# Mutations in a minibinder against a Fis family transcriptional regulator

The target was a Fis family transcriptional regulator.

Target sequence: MNRKRNGGRYASGKASAKATLLPPTLESVRSLSLRNHLALAALRAGSGNGHLLSDLIRVLYLAWYLREAGFGAVDHRLFTEAAEALERSAARATADDVWQVSPDDAGILERLLALHDEQLGSTPVGVMLGAQRRLLRFAGSDRKTPWQDAGP

Starting binder sequence: MEREEEFFLRMAREIRNPESRRRFERMIRRMFRNIRDEGFDPDDPRDRRRLARLIIIAFLFYDLLLEEEQ

Backbone model:
């Protein structure tokens, strides 16, 4: 089985130890940022879909884990507000097939994307890979959202 | 709530890797089973919010599984 051969080794960056200490390439940062901002623009216009909504949800969780790792200084309430914005849109999407975000919620999500743009430009690739693995393990579990339990 | 679970089980059919698809389906069934076992009142705003959070996690997991396949 390929699972045994890989051993759950997403830290494949060991083969490129130097590269994992550096932020992603400028091209990768620009591509990810554009993708995220286009997803929000589509939802503003009411032309979103599940993949675009998922892109923004991924940003929410990645940005949180990167903040916990020390990248990006922001009040944790941004994450509570952004989660609520996405919850509203996701509930409408799955119940009513309405793939839209309100102007007020879009403003909150714009602040999240700005934070994440900064993170993408400054966070070592190894830390980014670790955050993505934390997300996968969290999403496959019964745990609550991580910022819900965050203390002062 | 059956509608939302069915939505994600249909969405799972777009996952090409059979192991990833089964992982997603198990997670979806477990999440919705847990919320049913805790008692879900569709008229209670707190329960509707719990459902919305579950939907968020389902979208997140779907996206991460698809990205992992690349």
């Amino acid at each position: 089985m390929n699972r045994k051969r890989n051993g759950g080794r997403y830290a494949s960056g060991k083969a490129s130890a130097k590269a994992t200490l550096l932020p992603p390439t400028l091209e990768s940062v620009r591509s990810l940022s554009l993708r995220n901002h286009l997803a929000l623009a589509a939802l503003r216009a009411g032309s979103g879909n599940g993949h675009l909504l998922s892109d923004l949800i991924r940003v929410l969780y990645l940005a949180w884990y990167l903040r916990e790792a020390g990248f990006g200084a922001v009040d944790h309430r941004l994450f509570t507000e952004a989660a609520e914005a996405l919850e509203r849109s996701a509930a409408r999407a799955t119940a009513d097939d309405v793939w839209q975000v309100s102007p007020d919620d879009a403003g909150i999500l714009e602040r999240l994307l700005a934070l994440h743009d900064e993170q993408l430009g400054s966070t070592p690739v190894g830390v980014m890979l670790g955050a993505q693995r934390r997300l996968l393990r969290f999403a496959g579990s019964d745990r609550k959202t991580p910022w819900q339990d965050a203390g002062p | 709530m059956e509608r939302e679970e069915e939505f994600f089980l249909r969405m799972a059919r777009e996952i090409r890797n059979p192991e990833s698809r089964r992982r997603f389906e198990r997670m979806i069934r477990r999440m919705f089973r847990n919320i049913r076992d805790e008692g879900f009142d569709p008229d209670d705003p707190r329960d509707r919010r719990r459902l919305a959070r579950l939907i968020i996690i389902a979208f997140l997991f779907y996206d991460l599984l698809l990205e992992e396949e690349q």

Nothing here was measured: every structure and every effect on binding is a computed prediction.

## Trial 1: L60→Y

The starting design served as the first reference, the best design so far. Its L60, in helix 3, lay against target I57, R58, Y61 and L135. With L60→Y, the complex was predicted to form far less readily, and the mutation was dropped. Tyrosine kept target R58 and L135 and reached A139, but lost I57 and Y61. Its ring was probably too large for the space.

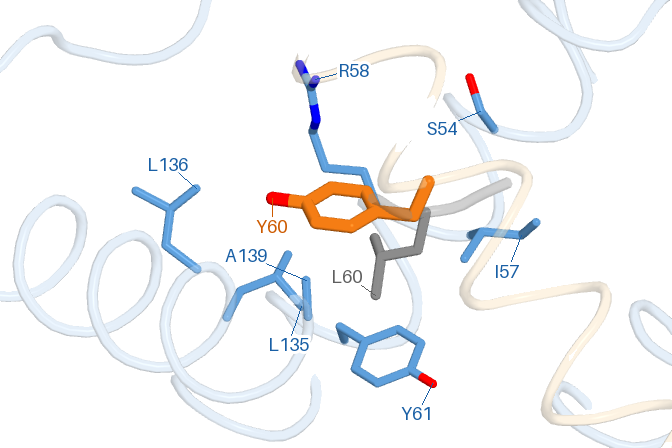
L60→Y beside target I57, R58, Y61, L135 and A139, with the old side chain gray, the new one orange and target residues blue. Throughout, dashed lines are the polar contacts of just the one model drawn; some don't hold up in repeat predictions, and the text doesn't count them.

## Trial 2: R3→Y + N34→R

Binder R3, in helix 1, grazed target T94 and A95, while N34, in helix 2, had no lasting contact. The pair weakened predicted binding and was discarded. R34 formed a salt bridge with target D142, but Y3 found no partner. Binder F59 also lost target I57 and A90, which may have outweighed the new bridge. Neither mutation could be blamed individually.

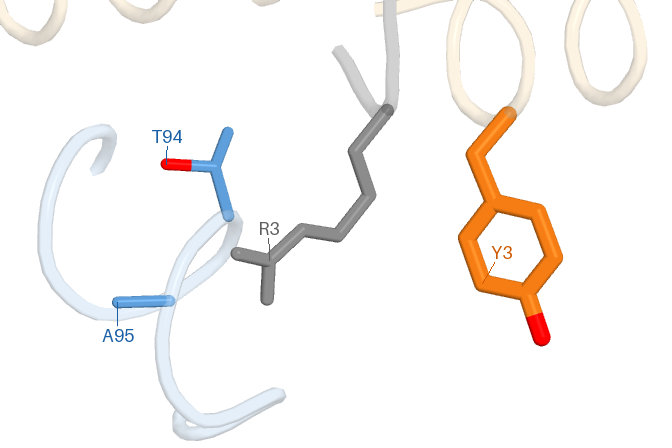
R3→Y near target T94 and A95.

## Trial 3: F59→T

Binder F59, in helix 3, sat among target G50, L53, I57, A90, T94 and W99, with a backbone hydrogen bond to S54. Introducing F59→T lowered the predicted affinity, so phenylalanine stayed. Threonine only brushed target S54, and the binder shifted position. A small polar side chain apparently could not fill this largely hydrophobic pocket.

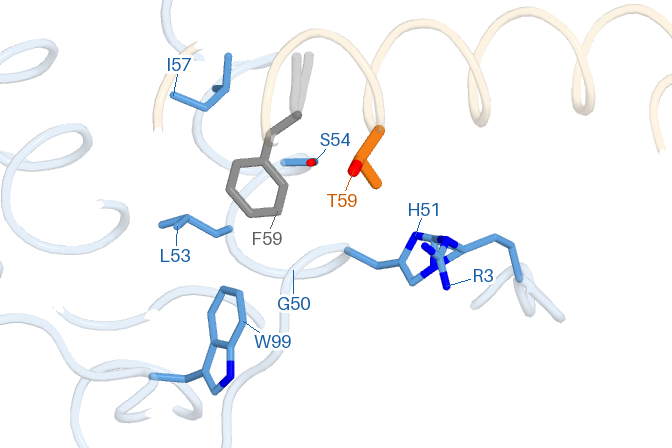
F59→T with target G50, L53, S54, I57 and W99.

## Trial 4: I57→K

Binder I57, in helix 3, made only glancing contact with target Y61. With I57→K, the complex was predicted to form more readily, and this became the reference. Lysine lay along target F138 and hydrogen-bonded to the backbone of S141 and R143. Its length and terminal amine probably let it reach loop carbonyls, which isoleucine could not bond with.

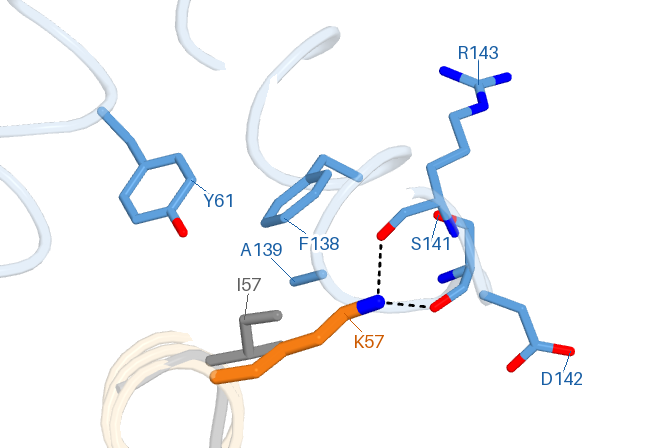
I57→K with target Y61, F138, S141 and R143.

## Trial 5: M11→L

Binder M11, in helix 1, rested against target G50. M11→L left predicted binding about the same and was not kept. Leucine had no persistent target contact, and the hydrogen bond from binder E14 to target H51 disappeared. Both contacts seemed to contribute little.

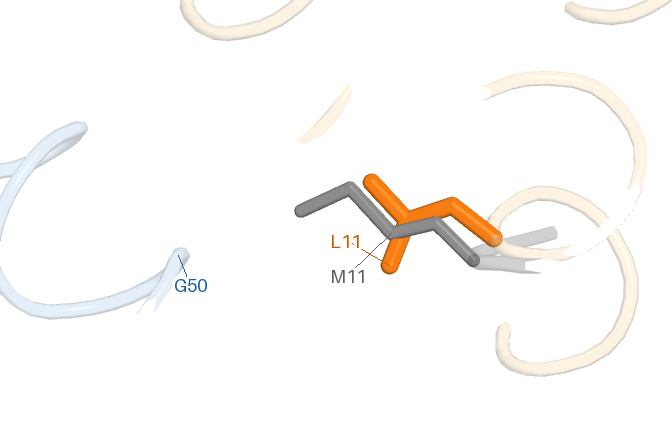
M11→L near target G50.

## Trial 6: A52→T + Y62→F

In helix 3, binder A52 touched target E87, and Y62 touched target H51. Introducing A52→T + Y62→F lowered the predicted affinity, and the reference stood. Both new residues kept those partners. Elsewhere, binder R3 lost a salt bridge to target D96, and binder M11 and F59 left target G50. The local contacts did not explain the decline or single out either mutation.

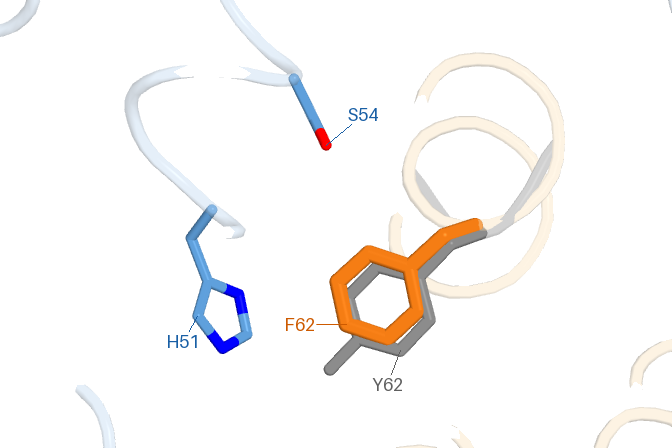
Y62→F beside target H51 and S54.

## Trial 7: R53→D

Binder R53, in helix 3, touched and hydrogen-bonded to target Q148. With R53→D, the complex was predicted to form far less readily, so arginine was retained. Aspartate still bonded to Q148 but placed a negative charge near target E87, the arginine's salt-bridge partner in the starting design. Charge repulsion was the likely cause.

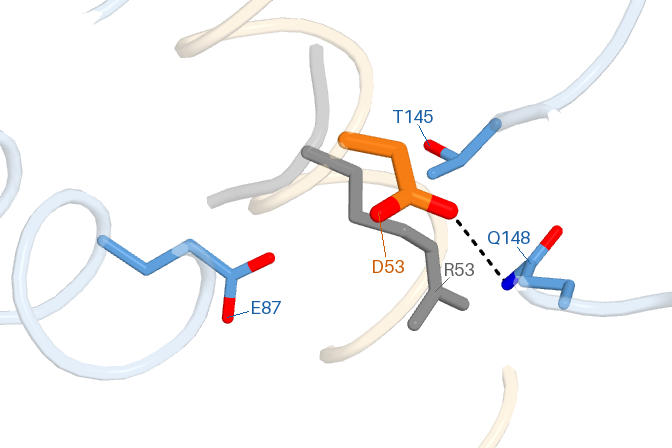
R53→D with target E87, T145 and Q148.

## Trial 8: L64→V

Binder L64, in helix 3, contacted target L135 and L136. L64→V strengthened predicted binding and was carried forward. Valine kept target L136 and traded L135 for A139, while binder F61 gained target G140. The shorter hydrophobic side chain may have let the binder settle more comfortably against this target helix.

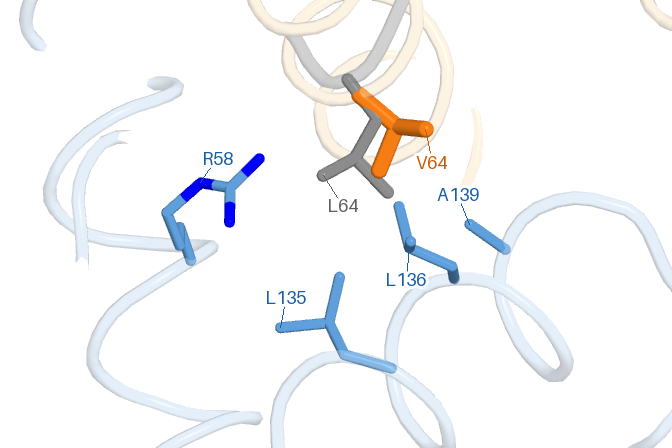
L64→V with target L135, L136 and A139.

## Trial 9: F61→L + E67→Q

In helix 3, binder F61 lay against target A139 and G140, while E67 made a salt bridge and a backbone hydrogen bond to target R9. Introducing F61→L + E67→Q kept the predicted affinity about level, and neither was adopted. L61 only skimmed target A139, and Q67 brushed target R35 and R58. The lost contacts appeared dispensable, although opposing effects could have cancelled.

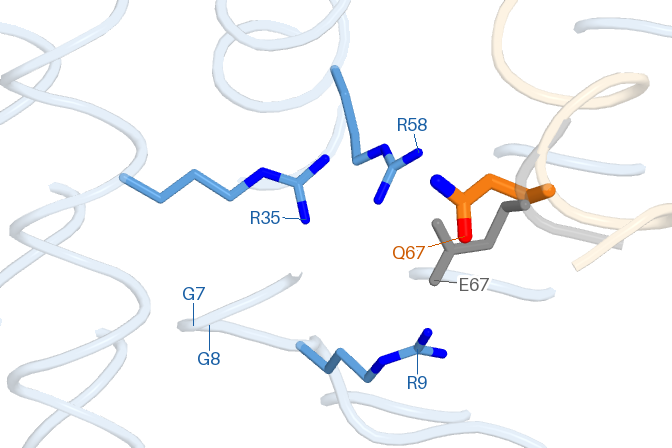
E67→Q near target R9, R35 and R58.

## Trial 10: I56→V + Y62→F

Binder I56, in helix 3, met target I57, L86 and E87, and binder Y62 again leaned on target H51. With I56→V + Y62→F, the complex was predicted to form more readily, giving a new reference. V56 kept target I57 and E87, F62 kept H51, and binder E4 gained target T94 and A95. Slightly less bulk may have improved the seating. Y62→F had fared worse alongside A52→T, but it was never tried alone, so the credit stayed with the pair.

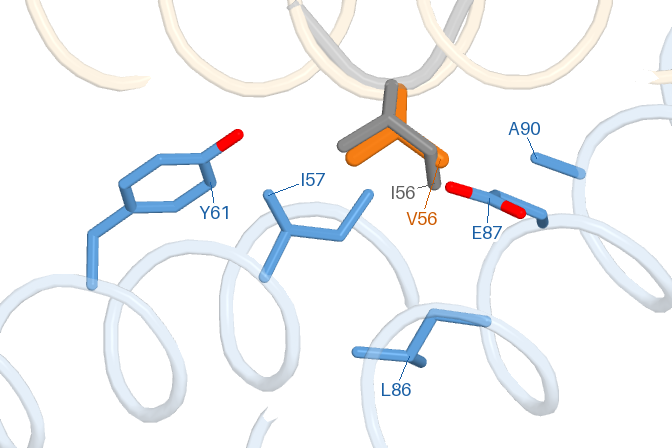
I56→V with target I57, L86 and E87.

## Trial 11: F7→A + M27→R + D63→Q + E67→Q

Binder F7, in helix 1, touched target T94 and W99, and M27, in helix 2, grazed target A139. In helix 3, D63 formed a salt bridge with target R58 but sat near the similarly charged D55. Binder E67 had only faint contacts with target R5, G8 and R58.

Together the mutations strengthened predicted binding, and all entered the reference. R27 hydrogen-bonded to the backbone of target A139 and S141, and Q63 to target D55 and R58. A7 kept only target T94, and Q67 had no lasting partner. A neutral amide plausibly suited the mixed charges around position 63, and arginine offered donors to backbone carbonyls, but no mutation's share was isolated.

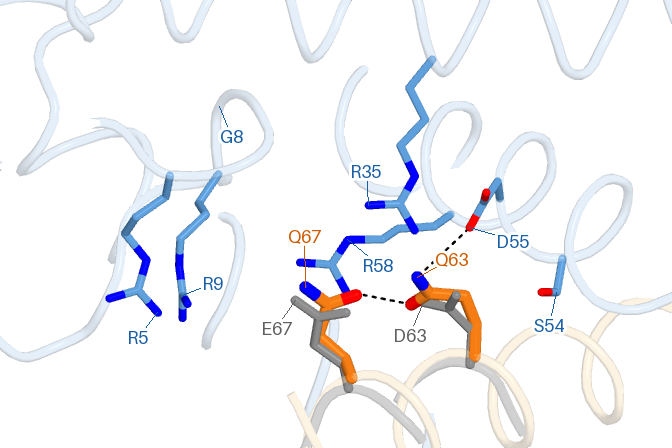
D63→Q + E67→Q with target R5, G8, S54, D55 and R58.

## Trial 12: L60→H + F62→S

Binder L60 now contacted target R58, Y61, L135, F138 and A139, and binder F62 lay against target H51. Introducing L60→H + F62→S sharply lowered the predicted affinity, and both were discarded. H60 kept most of those neighbours and hydrogen-bonded to the backbone of target L135, while S62 lost H51 and just reached S54. A polar ring in a tight hydrophobic site, the lost aromatic contact, or both could have been responsible.

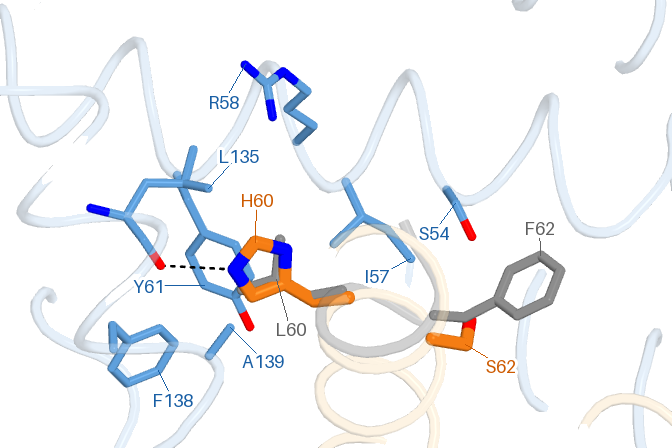
L60→H + F62→S with target S54, R58, Y61, L135, F138 and A139.

## Trial 13: R27→Q + F59→L + F62→S + V64→T

Binder R27 bonded to the backbone of target A139 and S141, and F59 filled the pocket lined by target L53, S54, I57, A90, T94 and W99. Binder F62 and V64 touched target H51 and L136, respectively. With these mutations, the complex was predicted to form far less readily, and the reference stood.

L59 retained only target I57, S62 lost contact, and binder A7 and F8 left target T94. Q27 still bonded to the target loop at S141 and D142, and T64 touched target L135 and L136. Removing the aromatic rings was a plausible cause, though the effects were inseparable.

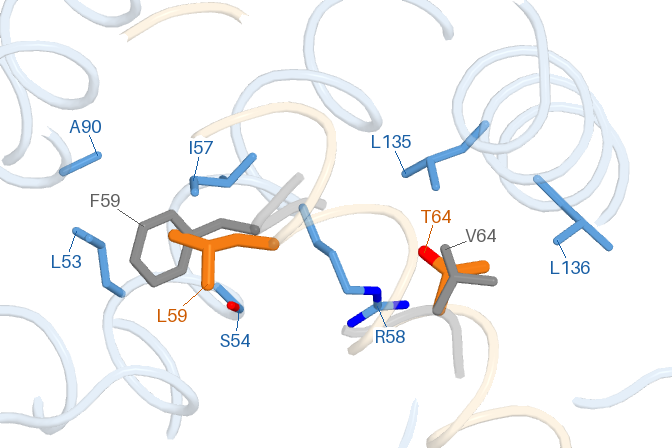
F59→L + V64→T with target L53, S54, I57, A90, L135 and L136.

## Trial 14: L60→A

Binder L60 occupied the space between target R58, Y61, L135, F138 and A139. L60→A left predicted binding essentially unchanged and was not carried forward. Alanine touched only target Y61, while binder R27 gained target G140, F61 gained A139 and Q67 bonded to R58. These gains may have compensated. The site seemed to tolerate empty space better than extra bulk.

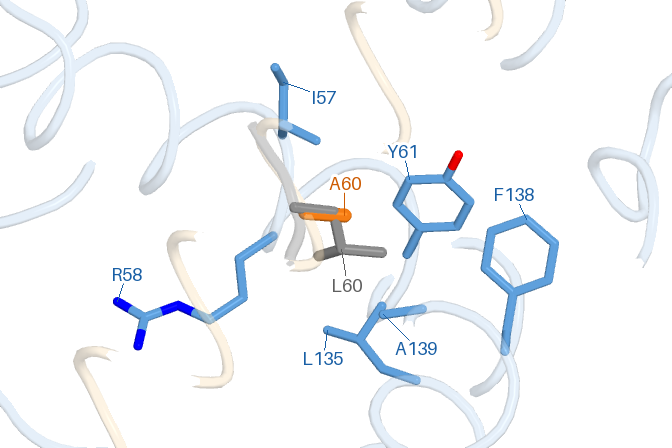
L60→A with target R58, Y61, L135, F138 and A139.

## Trial 15: R30→D

Binder R30, in helix 2, had lost its original salt bridge to target D142 and had no regular partner. Introducing R30→D kept the predicted affinity about the same, and the reference was unchanged. Aspartate also stayed clear of the target, probably explaining why this charge reversal mattered so little.

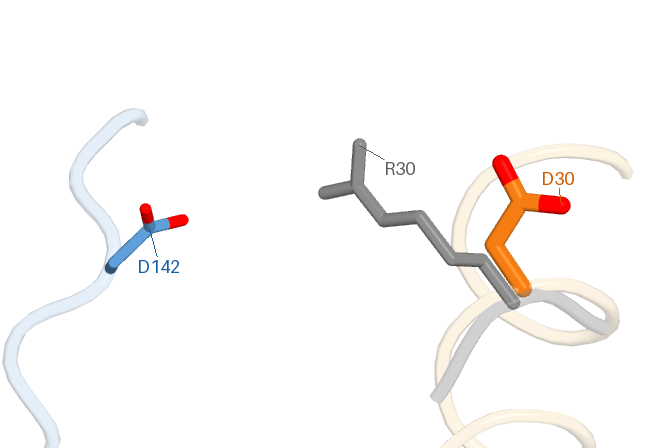
R30→D near target D142.

## Trial 16: K57→I

Binder K57 touched target F138 and A139 and hydrogen-bonded to the backbone of F138, S141 and R143. With the reversion K57→I, the complex was predicted to form about as readily, and lysine stayed. Isoleucine lost the hydrogen bonds but still touched F138, and binder R30 regained its bridge to target D142. Lysine's earlier advantage apparently depended on context, perhaps because binder R27 now held the same loop.

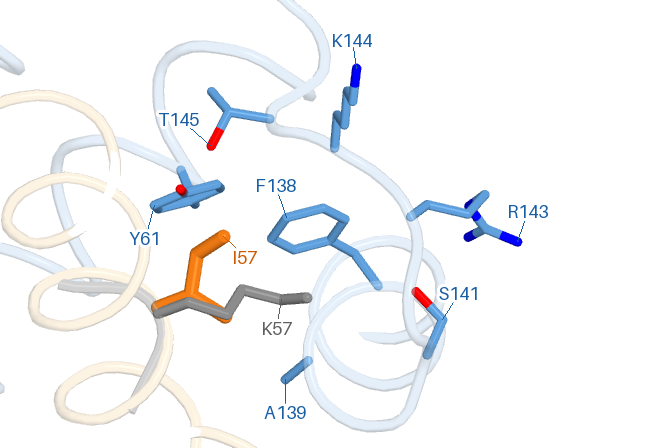
K57→I with target F138, A139, S141 and R143.

## Trial 17: L66→I

Binder L66, in helix 3, rested on target H51. L66→I left predicted binding about unchanged and was not adopted. Isoleucine made the same contact, suggesting that either hydrophobic shape served here.

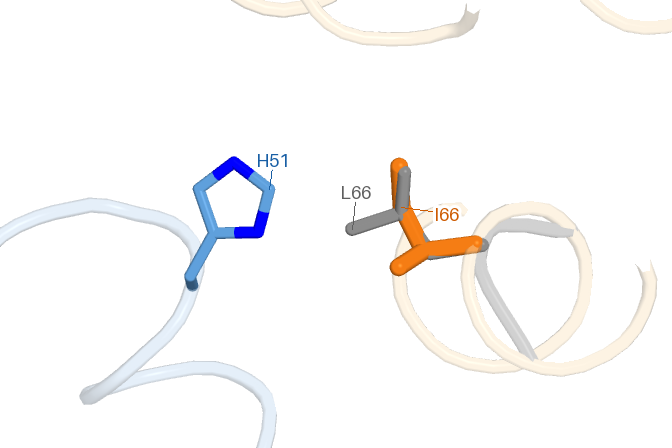
L66→I beside target H51.

## Trial 18: R27→L + L60→F

Binder R27 bonded to the backbone of target A139 and S141, while binder L60 sat among target R58, Y61, L135, F138 and A139. Introducing R27→L + L60→F greatly lowered the predicted affinity, and neither was kept. L27 lost contact with the target. F60 kept most of leucine's neighbours and added target I57, but binder V56 lost target Y61 and L54 lost K144. Crowding by the ring would match the earlier results at position 60, although losing arginine's hydrogen bonds may also have contributed.

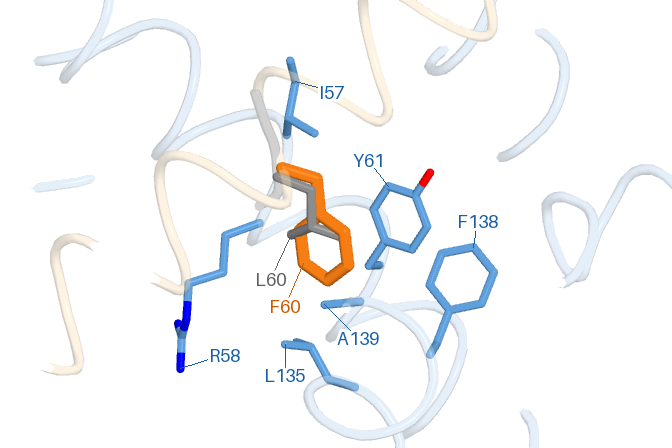
L60→F with target I57, R58, Y61, L135, F138 and A139.

## The final design

The best design came from trial 11 and carried F7→A + M27→R + I56→V + I57→K + Y62→F + D63→Q + L64→V + E67→Q. It was predicted to bind far better than the starting design, with a confidently modelled interface.

Final binder sequence: MEREEEAFLRMAREIRNPESRRRFERRIRRMFRNIRDEGFDPDDPRDRRRLARLIVKAFLFFQVLLQEEQ

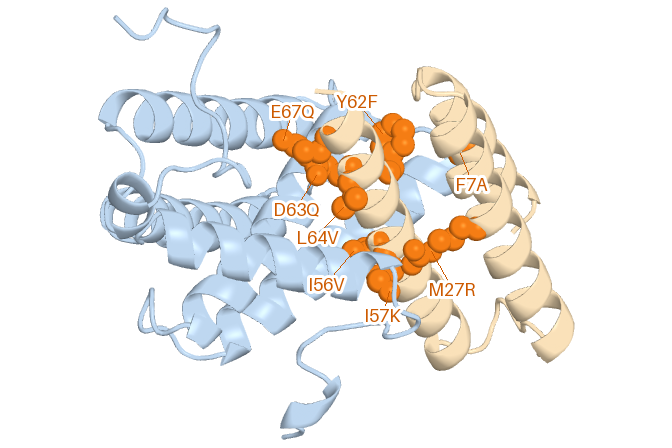
The final complex, with the target pale blue, the binder pale orange and side chains that differ from the start as orange spheres.

## What this target wants from a binder

The predictions favored an interface carried by binder helix 3, with phenylalanine at 59 filling the pocket around target L53, I57, A90 and W99. Position 60 suited leucine and tolerated alanine. Valine was preferred to leucine at 64, beside target L136. The best design also had valine at 56 and phenylalanine at 62, against target H51, though those were only supported as a pair.

Among polar residues, the models favored arginine over aspartate at binder position 53, near target E87. Glutamine at 63, between target D55 and R58, and arginine at 27, facing the backbone of A139 and S141, belonged to a successful combination. Lysine at 57 helped early but later seemed replaceable. Binder positions 11, 30 and 66 tolerated the substitutions tried.

The predictions argued against a smaller side chain at 59, a ring at 60 and a negative charge at 53. Serine at 62 and the loss of arginine at 27 appeared only in much poorer combinations, so both remained suspect.